The target is thioredoxin from Tritrichomonas foetus, a small redox protein. The site spans a strand, its neighboring loops and charged helical surfaces, and the binder is a nanobody.

Target sequence: MNLDNFIDFNENKEKITEKIKSTNGLVVVDFMSPTCSDCRRLAAGLPSVVKAHPDVLFLAVDVSKVETARDDWDIQHIPDVRFYKGSAEHIATIVEGLANQVEEKIRELK

Starting nanobody: QVQLQESGGGLVQAGGSLRLSCAASGSGVSSYALGWYRQAPGKEREFVAGITYRGYTKYADSVKGRFTISRDNDTVYLQMNSLKPEDTAVYYCAADLAIYTPRAEFVKYWGQGTQVTVSS

This is the structural model for those sequences.
């Protein structure tokens, strides 16, 4: 699906932070791995959430491709979904959540 | 709706220990992370610790190594050791989908709070 508000963004912390700070509105960052079963369960439900919230930017960051991510972001469990709004400081973290929980948090934070 | 009831606050001398408890009730509590925040007079309410139903934990840097959060189903505990006067605050139990929500305005459910006072 060609959705402009969803990006596979396998970049370092500096680039991810720059993208967050330059985005007007809510940014949802999913730190994940394709070999993680909880991550695949979240990913299966995310397309409908992305489509329903075109004003929210979704970034997917594969921690198996971004070798420094676990240390840079202090990630202990995946999927680790972080919510940002206009700042490098995240305003929420959901660990091992489902897509409906992510969507509920989006509604609370808008 | 989730309801939260704290207990275990009190007065303790510096270096002492105290254990807080919070009973969560209501529908869907197992979907929520439970945690503790604190608010000292004249300061903002700040994150202390959180725990998911699966047992994953997160701590504020200022309490790491001294405080231990634990969970038994819908009851969450905060064991506070090596207490310092700067730990003096009202401690609030919290429930939220997120294990970590540093801005208190985005936390979904709060308890009534329990006072912890650490004397020097």
């Amino acid at each position: 699906m060609n959705l402009d508000n969803f990006i596979d963004f396998n970049e370092n912390k500096e680039k991810i932070t720059e993208k967050i700070k330059s985005t007007n509105g809510l940014v949802v960052v999913d730190f994940m791995s394709p070999t993680c079963s909880d991550c695949r369960r979240l990913a299966a439900g995310l397309p409908s959430v992305v489509k329903a919230h075109p004003d929210v930017l979704f970034l997917a960051v594969d921690v198996s491709k971004v070798e420094t991510a676990r240390d840079d972001w202090d990630i202990q469990h995946i999927p680790d979904v972080r919510f940002y709004k206009g700042s490098a400081e995240h305003i929420a973290t959901i660990v091992e959540g489902l897509a409906n929980q992510v969507e509920e948090k989006i509604r609370e934070l808008k | 709706q989730v309801q939260l009831q704290e207990s275990g606050g009190g007065l303790v001398q510096a270096g002492g220990s105290l254990r807080l408890s919070c009973a969560a009730s209501g529908s869907g509590v197992s979907s929520y992370a439970l945690g503790w925040y604190r608010q000292a007079p004249g300061k903002e309410r700040e994150f202390v610790a959180g725990i998911t139903y699966r047992g994953y934990t997160k701590y504020a840097d200022s309490v790491k190594g001294r405080f231990t959060i634990s969970r038994d189903n819908d009851t969450v505990y905060l064991q506070m050791n090596s207490l310092k006067p700067e730990d003096t605050a009202v401690y609030y139990c919290a429930a939220d989908l997120a294990i970590y929500t540093p801005r208190a305005e985005f936390v979904k459910y709060w308890g009534q709070g329990t006072q912890v006072t650490v004397s020097s």

Numbering is sequential along each chain, not by an antibody scheme. At the start, the binder's CDR3 pairs backbone to backbone with target Thr93, while CDR2 reaches target Asp38 and Glu96. Every structure and binding outcome here comes from computation, not experiment. All mutations are in the binder, each made in the current lead, the best design so far.

## Mutant 1

Phenylalanine 106 to leucine replaces a CDR3 ring that rests on target Ile91 and Leu109. The mutant is predicted to perform better than the starting design and becomes the current lead. Leucine keeps both contacts, though a backbone hydrogen bond to target Lys105 goes; a smaller hydrophobic group may fit this patch more comfortably.

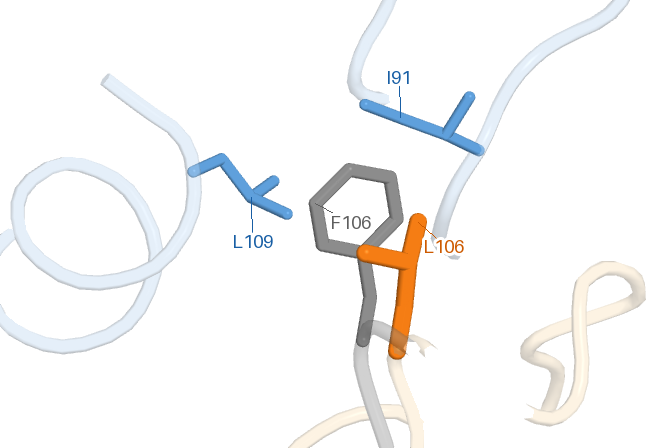
Phenylalanine 106 (gray, old) to leucine (orange, new), with target Ile91 and Leu109 in blue. The close-ups each come from a single predicted structure, whose polar contacts are dashed; the discussion ignores those that don't recur across predictions.

## Mutant 2

Serine 31 to tyrosine alters a CDR1 residue whose backbone hydrogen bonds to target Gln101. The mutation renders the binder more potent in the model and is kept. Tyrosine only grazes that glutamine, while binder Lys108 settles against target Glu108, so the benefit may be indirect.

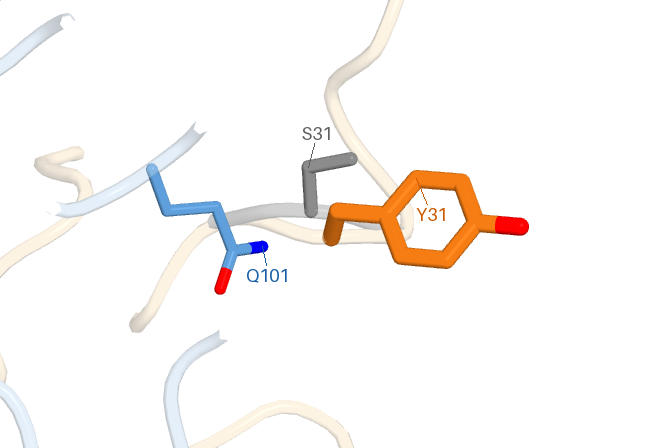
Serine 31 to tyrosine, beside target Gln101.

## Mutant 3

Leucine 97 to serine comes with tyrosine 100 to phenylalanine, both in CDR3. The leucine lies against target Gln101 and Glu104; the tyrosine touches target His90 and pairs backbones with Thr93. The prediction is a large regression from the current lead. Both new residues only brush the target and position 100 loses its backbone bond, suggesting loosened strand pairing, though this mutant cannot separate the two mutations.

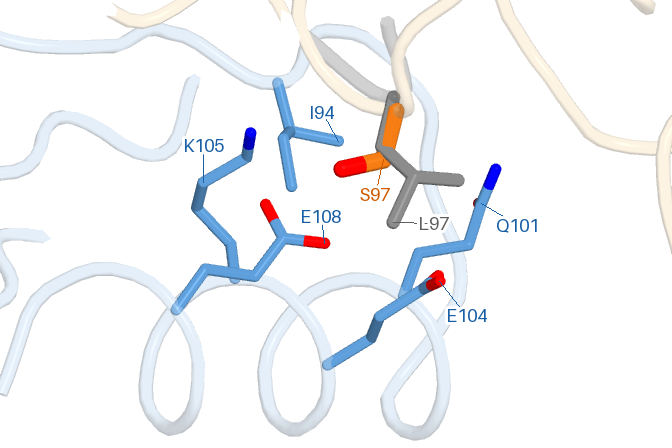
Leucine 97 to serine, near target Ile94, Gln101 and Glu104.

## Mutant 4

Isoleucine 99 to phenylalanine is paired with leucine 106 to isoleucine. Binder Ile99 bonds to the backbone of target Thr93 and rests on Thr93 and Val95; binder Leu106 touches target Ile91. The pair seems highly unfavorable to predicted binding. No reliable placement emerges; a ring might crowd the strand, but either mutation could be responsible.

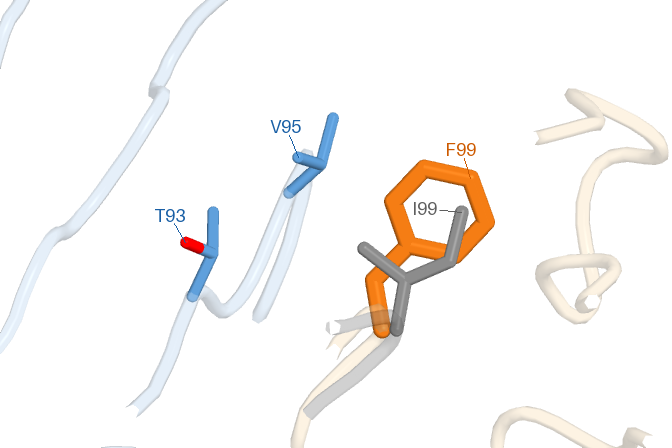
Isoleucine 99 to phenylalanine, with target Thr93 and Val95.

## Mutant 5

Tyrosine 56 to serine removes a CDR2 ring lying on target His77 and Val95. For binding, the computed result is rough parity with the current lead, which stays. Serine still touches the histidine and hydrogen bonds to target Glu96, perhaps offsetting the lost valine contact.

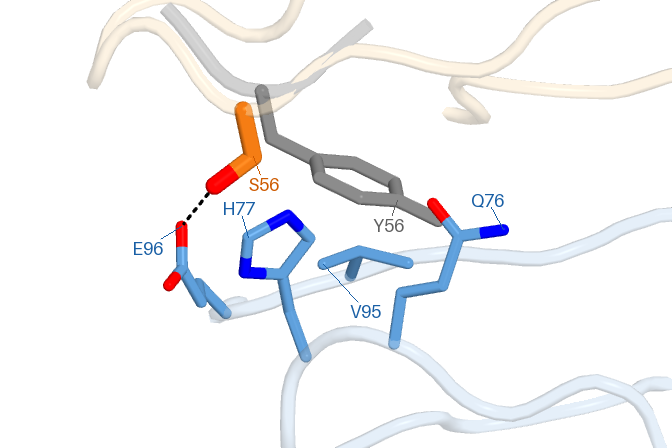
Tyrosine 56 to serine, near target His77, Val95 and Glu96.

## Mutant 6

Tyrosine 100 to leucine and leucine 106 to glutamate alter the partners of target His90 and Thr93, and of Ile91, respectively. The mutant is predicted to perform far worse than the current lead. Its position on the target is uncertain. Losing the ring or putting charge on a hydrophobic patch could each contribute.

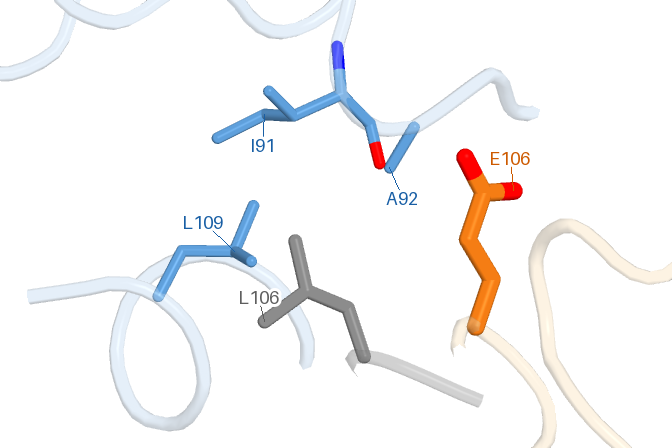
Leucine 106 to glutamate, with target Ile91, Ala92 and Leu109.

## Mutant 7

Arginine 103 to tyrosine changes a CDR3 residue that skims target Ile91. It leaves predicted potency about the same and is not kept. The ring rests on that isoleucine, and binder Tyr31 and Leu97 gain helix contacts. Binder Lys108 loses its packing against target Glu108, so the changes may cancel.

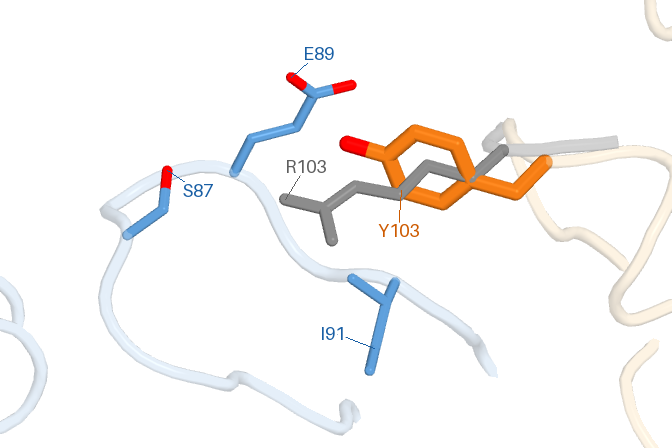
Arginine 103 to tyrosine, near target Ser87, Glu89 and Ile91.

## Mutant 8

Lysine 108 to arginine swaps a CDR3 residue that forms salt bridges with target Glu104 and Glu108 and lies against the latter. The model registers a regression from the current lead. Both bridges survive but the packing does not, suggesting that arginine's broad head fits less well despite having the same charge.

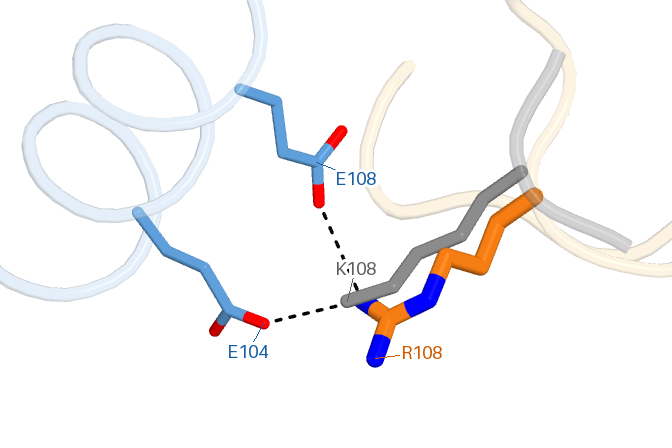
Lysine 108 to arginine, with target Glu104 and Glu108.

## Mutant 9

Arginine 54 to tyrosine replaces a CDR2 residue that forms a salt bridge with target Asp38, leans on Glu96 and sits near the like-charged Arg41. In the current lead, it appears unfavorable to modelled binding. Tyrosine hardly reaches target Glu96, and contacts along the helix shift. The lost bridge probably outweighs any relief from repulsion.

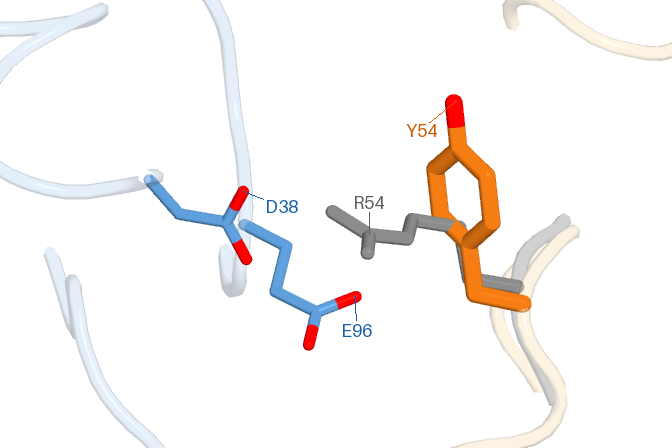
Arginine 54 to tyrosine, with target Asp38 and Glu96.

## Mutant 10

Tyrosine 100 to phenylalanine, now alone, removes the hydroxyl from the residue that meets target His90 and Thr93. It renders the binder far less potent in the prediction. Phenylalanine holds no stable contact, and binder Tyr56, Ala98 and Pro102 lose packing along the strand. This mutation could account for mutant 3, although the contacts do not explain why the hydroxyl matters.

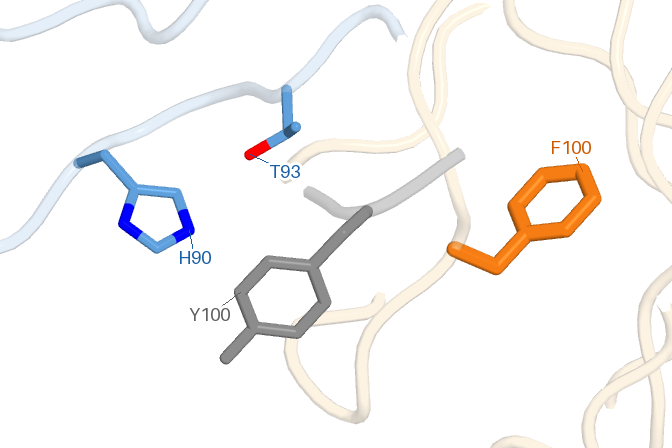
Tyrosine 100 to phenylalanine, with target His90 and Thr93.

## Mutant 11

Tyrosine 56 to serine and leucine 97 to serine shrink the side chains touching target His77 and Val95, and Gln101 and Glu104, respectively. The pair is a predicted improvement and becomes the current lead.

Binder Ser56 hydrogen bonds to target His77 and Glu96, while binder Ser97 nestles against target Ile94 and Gln101 and hydrogen bonds to Glu104. Binder Thr52 gains target Val95 and Glu96, and binder Tyr31 gains target Leu98, though binder Ala98 and Leu106 give up strand contacts. Small polar groups may let the loops reseat. Since serine 56 alone is neutral, the gain likely needs serine 97, by itself or in combination.

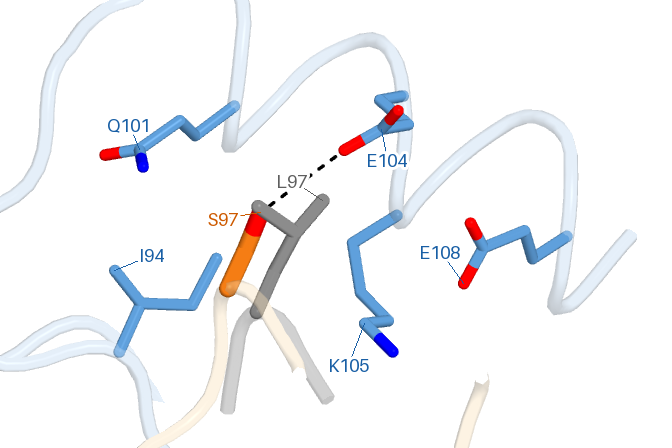
Leucine 97 to serine, among target Ile94, Gln101 and Glu104.

## Mutant 12

Proline 102 to serine replaces a CDR3 ring resting on target Ile91. It seems strongly unfavorable to computed binding. Serine touches target Glu89 and bonds to the backbones of His90 and Ile91, but binder Tyr31 and Thr52 lose contacts elsewhere. Proline's rigidity may position the whole binder in a way that added hydrogen bonds cannot replace.

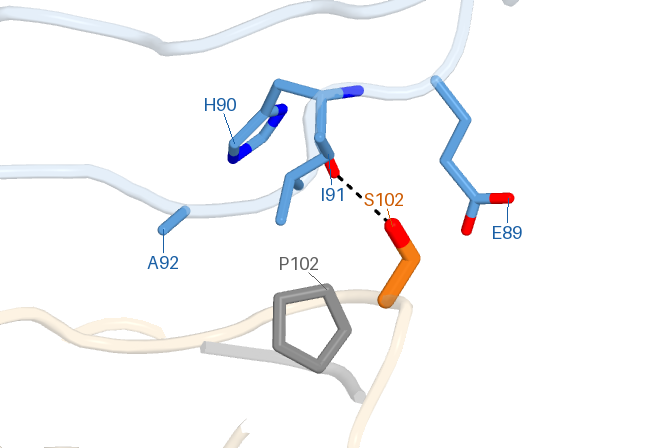
Proline 102 to serine, beside target Glu89, His90 and Ile91.

## Mutant 13

Arginine 103 to tyrosine returns in the updated lead, where arginine still just skims target Ile91. For binding, the predicted result is a loss. Tyrosine again rests on that isoleucine, binder Thr101 gains strand contacts, and binder Lys108 again loses packing with target Glu108. The contacts do not clearly explain the difference from mutant 7, but the surrounding sequence appears to matter.

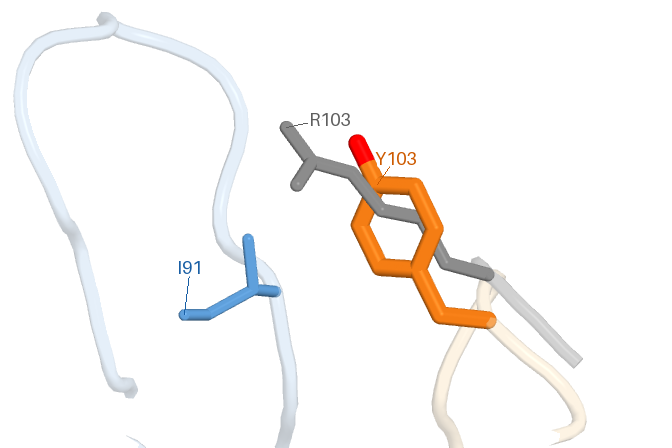
Arginine 103 to tyrosine, beside target Ile91.

## Mutant 14

Tyrosine 53 to arginine accompanies leucine 106 to serine. The CDR2 tyrosine hydrogen bonds to target Arg41 and the Glu96 backbone; the leucine now rests on target Leu109. The mutant is expected to perform far worse than the current lead. Arginine finds no lasting partner, and serine offers only a backbone bond to target Lys105. From this pair alone, either could be the cause.

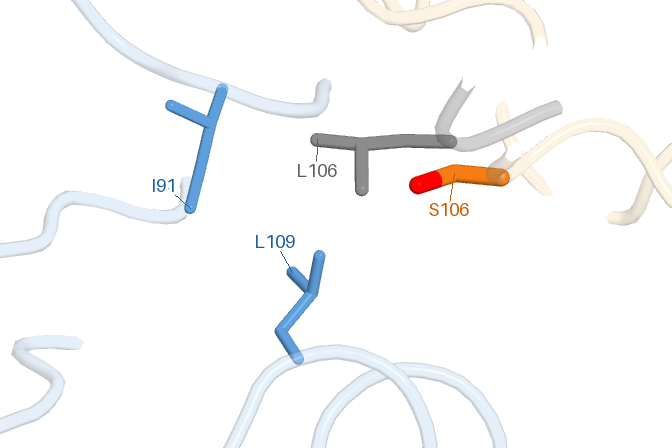
Leucine 106 to serine, with target Ile91 and Leu109.

## Mutant 15

Leucine 106 to serine, by itself, changes the residue lying on target Leu109. It renders the modelled binder far less potent. Serine bonds through the backbone to target Lys105, while binder Ser97 and Lys108 lose packing. Removing a hydrophobic anchor probably unsettles CDR3, enough to account for mutant 14.

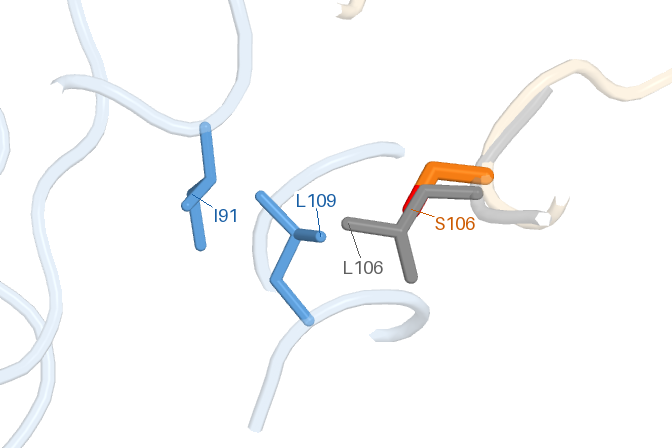
Leucine 106 to serine, near target Ile91 and Leu109.

## Mutant 16

Isoleucine 99 to alanine and tyrosine 100 to valine trim both backbone partners of target Thr93, which also touch target Val95 and His90, respectively. The computed outcome is a steep regression. The binder cannot be placed with confidence, perhaps because backbone pairing needs support from one or both side chains.

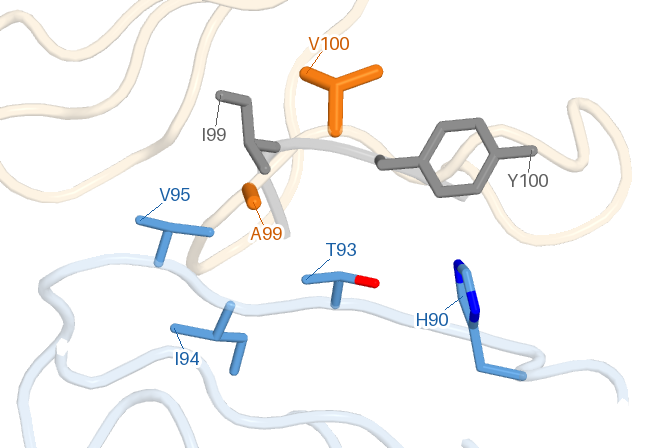
Isoleucine 99 to alanine and tyrosine 100 to valine, with target His90, Thr93 and Val95.

## Mutant 17

Alanine 98 to tyrosine joins proline 102 to glycine. The alanine lightly touches target Ala92, Thr93, Ile94 and Lys105, and the proline rests on target Ile91. Together they appear very unfavorable to predicted binding. No dependable complex results; crowding by tyrosine and added flexibility from glycine are both plausible causes.

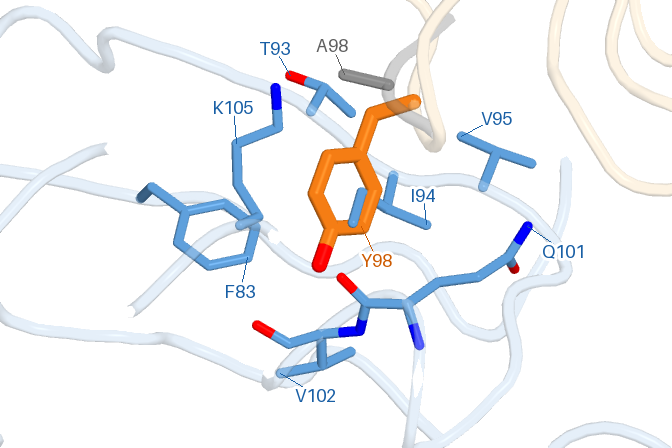
Alanine 98 to tyrosine, overlaid on the current lead's pose, near target Thr93, Ile94 and Lys105.

## Mutant 18

Lysine 108 to glutamine neutralizes the residue bridging target Glu104 and Glu108. For binding, the modelled result is a large loss. Glutamine touches and hydrogen bonds to target Glu108, but both salt bridges vanish. Alongside arginine's milder loss, this suggests that charge matters most here and shape second.

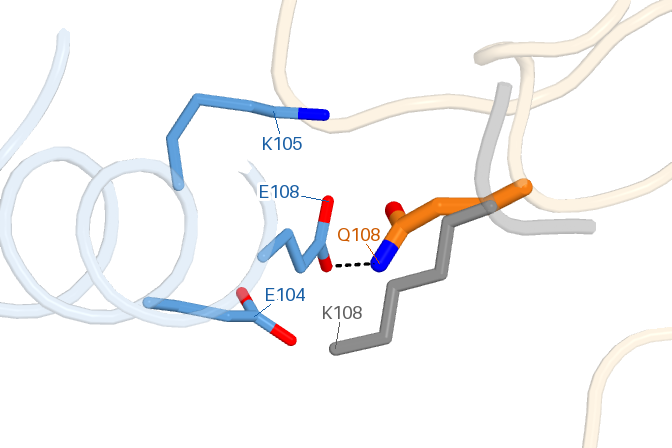
Lysine 108 to glutamine, with target Glu104, Lys105 and Glu108.

## Mutant 19

Tyrosine 53 to arginine, alone, replaces the residue bonded to target Arg41 and the Glu96 backbone. The mutant is predicted to perform on par with the current lead and is not kept. Arginine makes no persistent contact, so those bonds seem dispensable, pointing again to serine 106 in mutant 14.

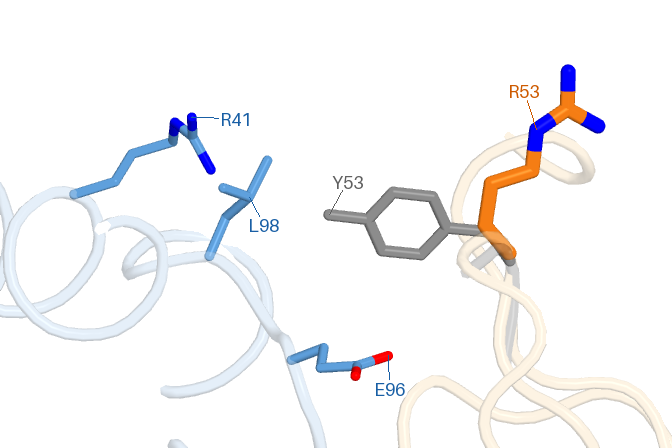
Tyrosine 53 to arginine, near target Arg41, Glu96 and Leu98.

## The final design

The best design is mutant 11, with a confidently modelled interface and far better predicted binding than the start. It carries serine 31 to tyrosine, tyrosine 56 to serine, leucine 97 to serine and phenylalanine 106 to leucine.

Final sequence: QVQLQESGGGLVQAGGSLRLSCAASGSGVSYYALGWYRQAPGKEREFVAGITYRGSTKYADSVKGRFTISRDNDTVYLQMNSLKPEDTAVYYCAADSAIYTPRAELVKYWGQGTQVTVSS

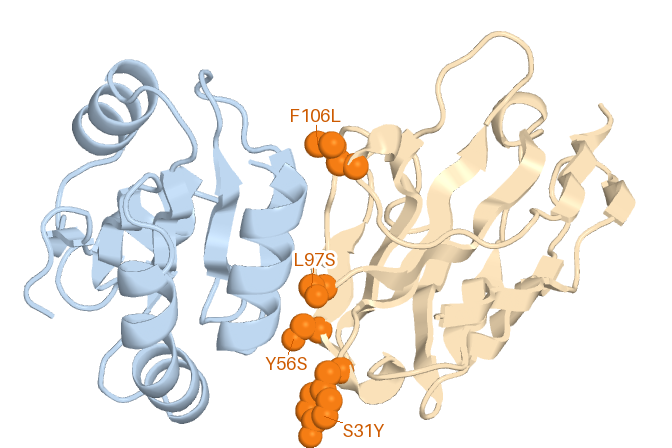
The final complex, with the target pale blue, the binder pale orange and changed side chains as orange spheres.

## What this target wants

The predictions favor a CDR3 that pairs with the target strand at Thr93 through binder Ile99 and Tyr100, hydroxyl included, with a rigid Pro102 nearby. Along the helix, they favor a medium hydrophobic side chain, leucine, at binder 106 and lysine at 108, facing target Glu104 and Glu108. They also prefer binder Arg54 opposite target Asp38, tyrosine at binder 31, and small polar serines at 56 and 97 together. Binder position 53 tolerates arginine.

In the binder, they argue against serine at 102 or 106, removing the positive charge at 54 or 108, and assuming that conservative swaps at 100 or 108 are safe.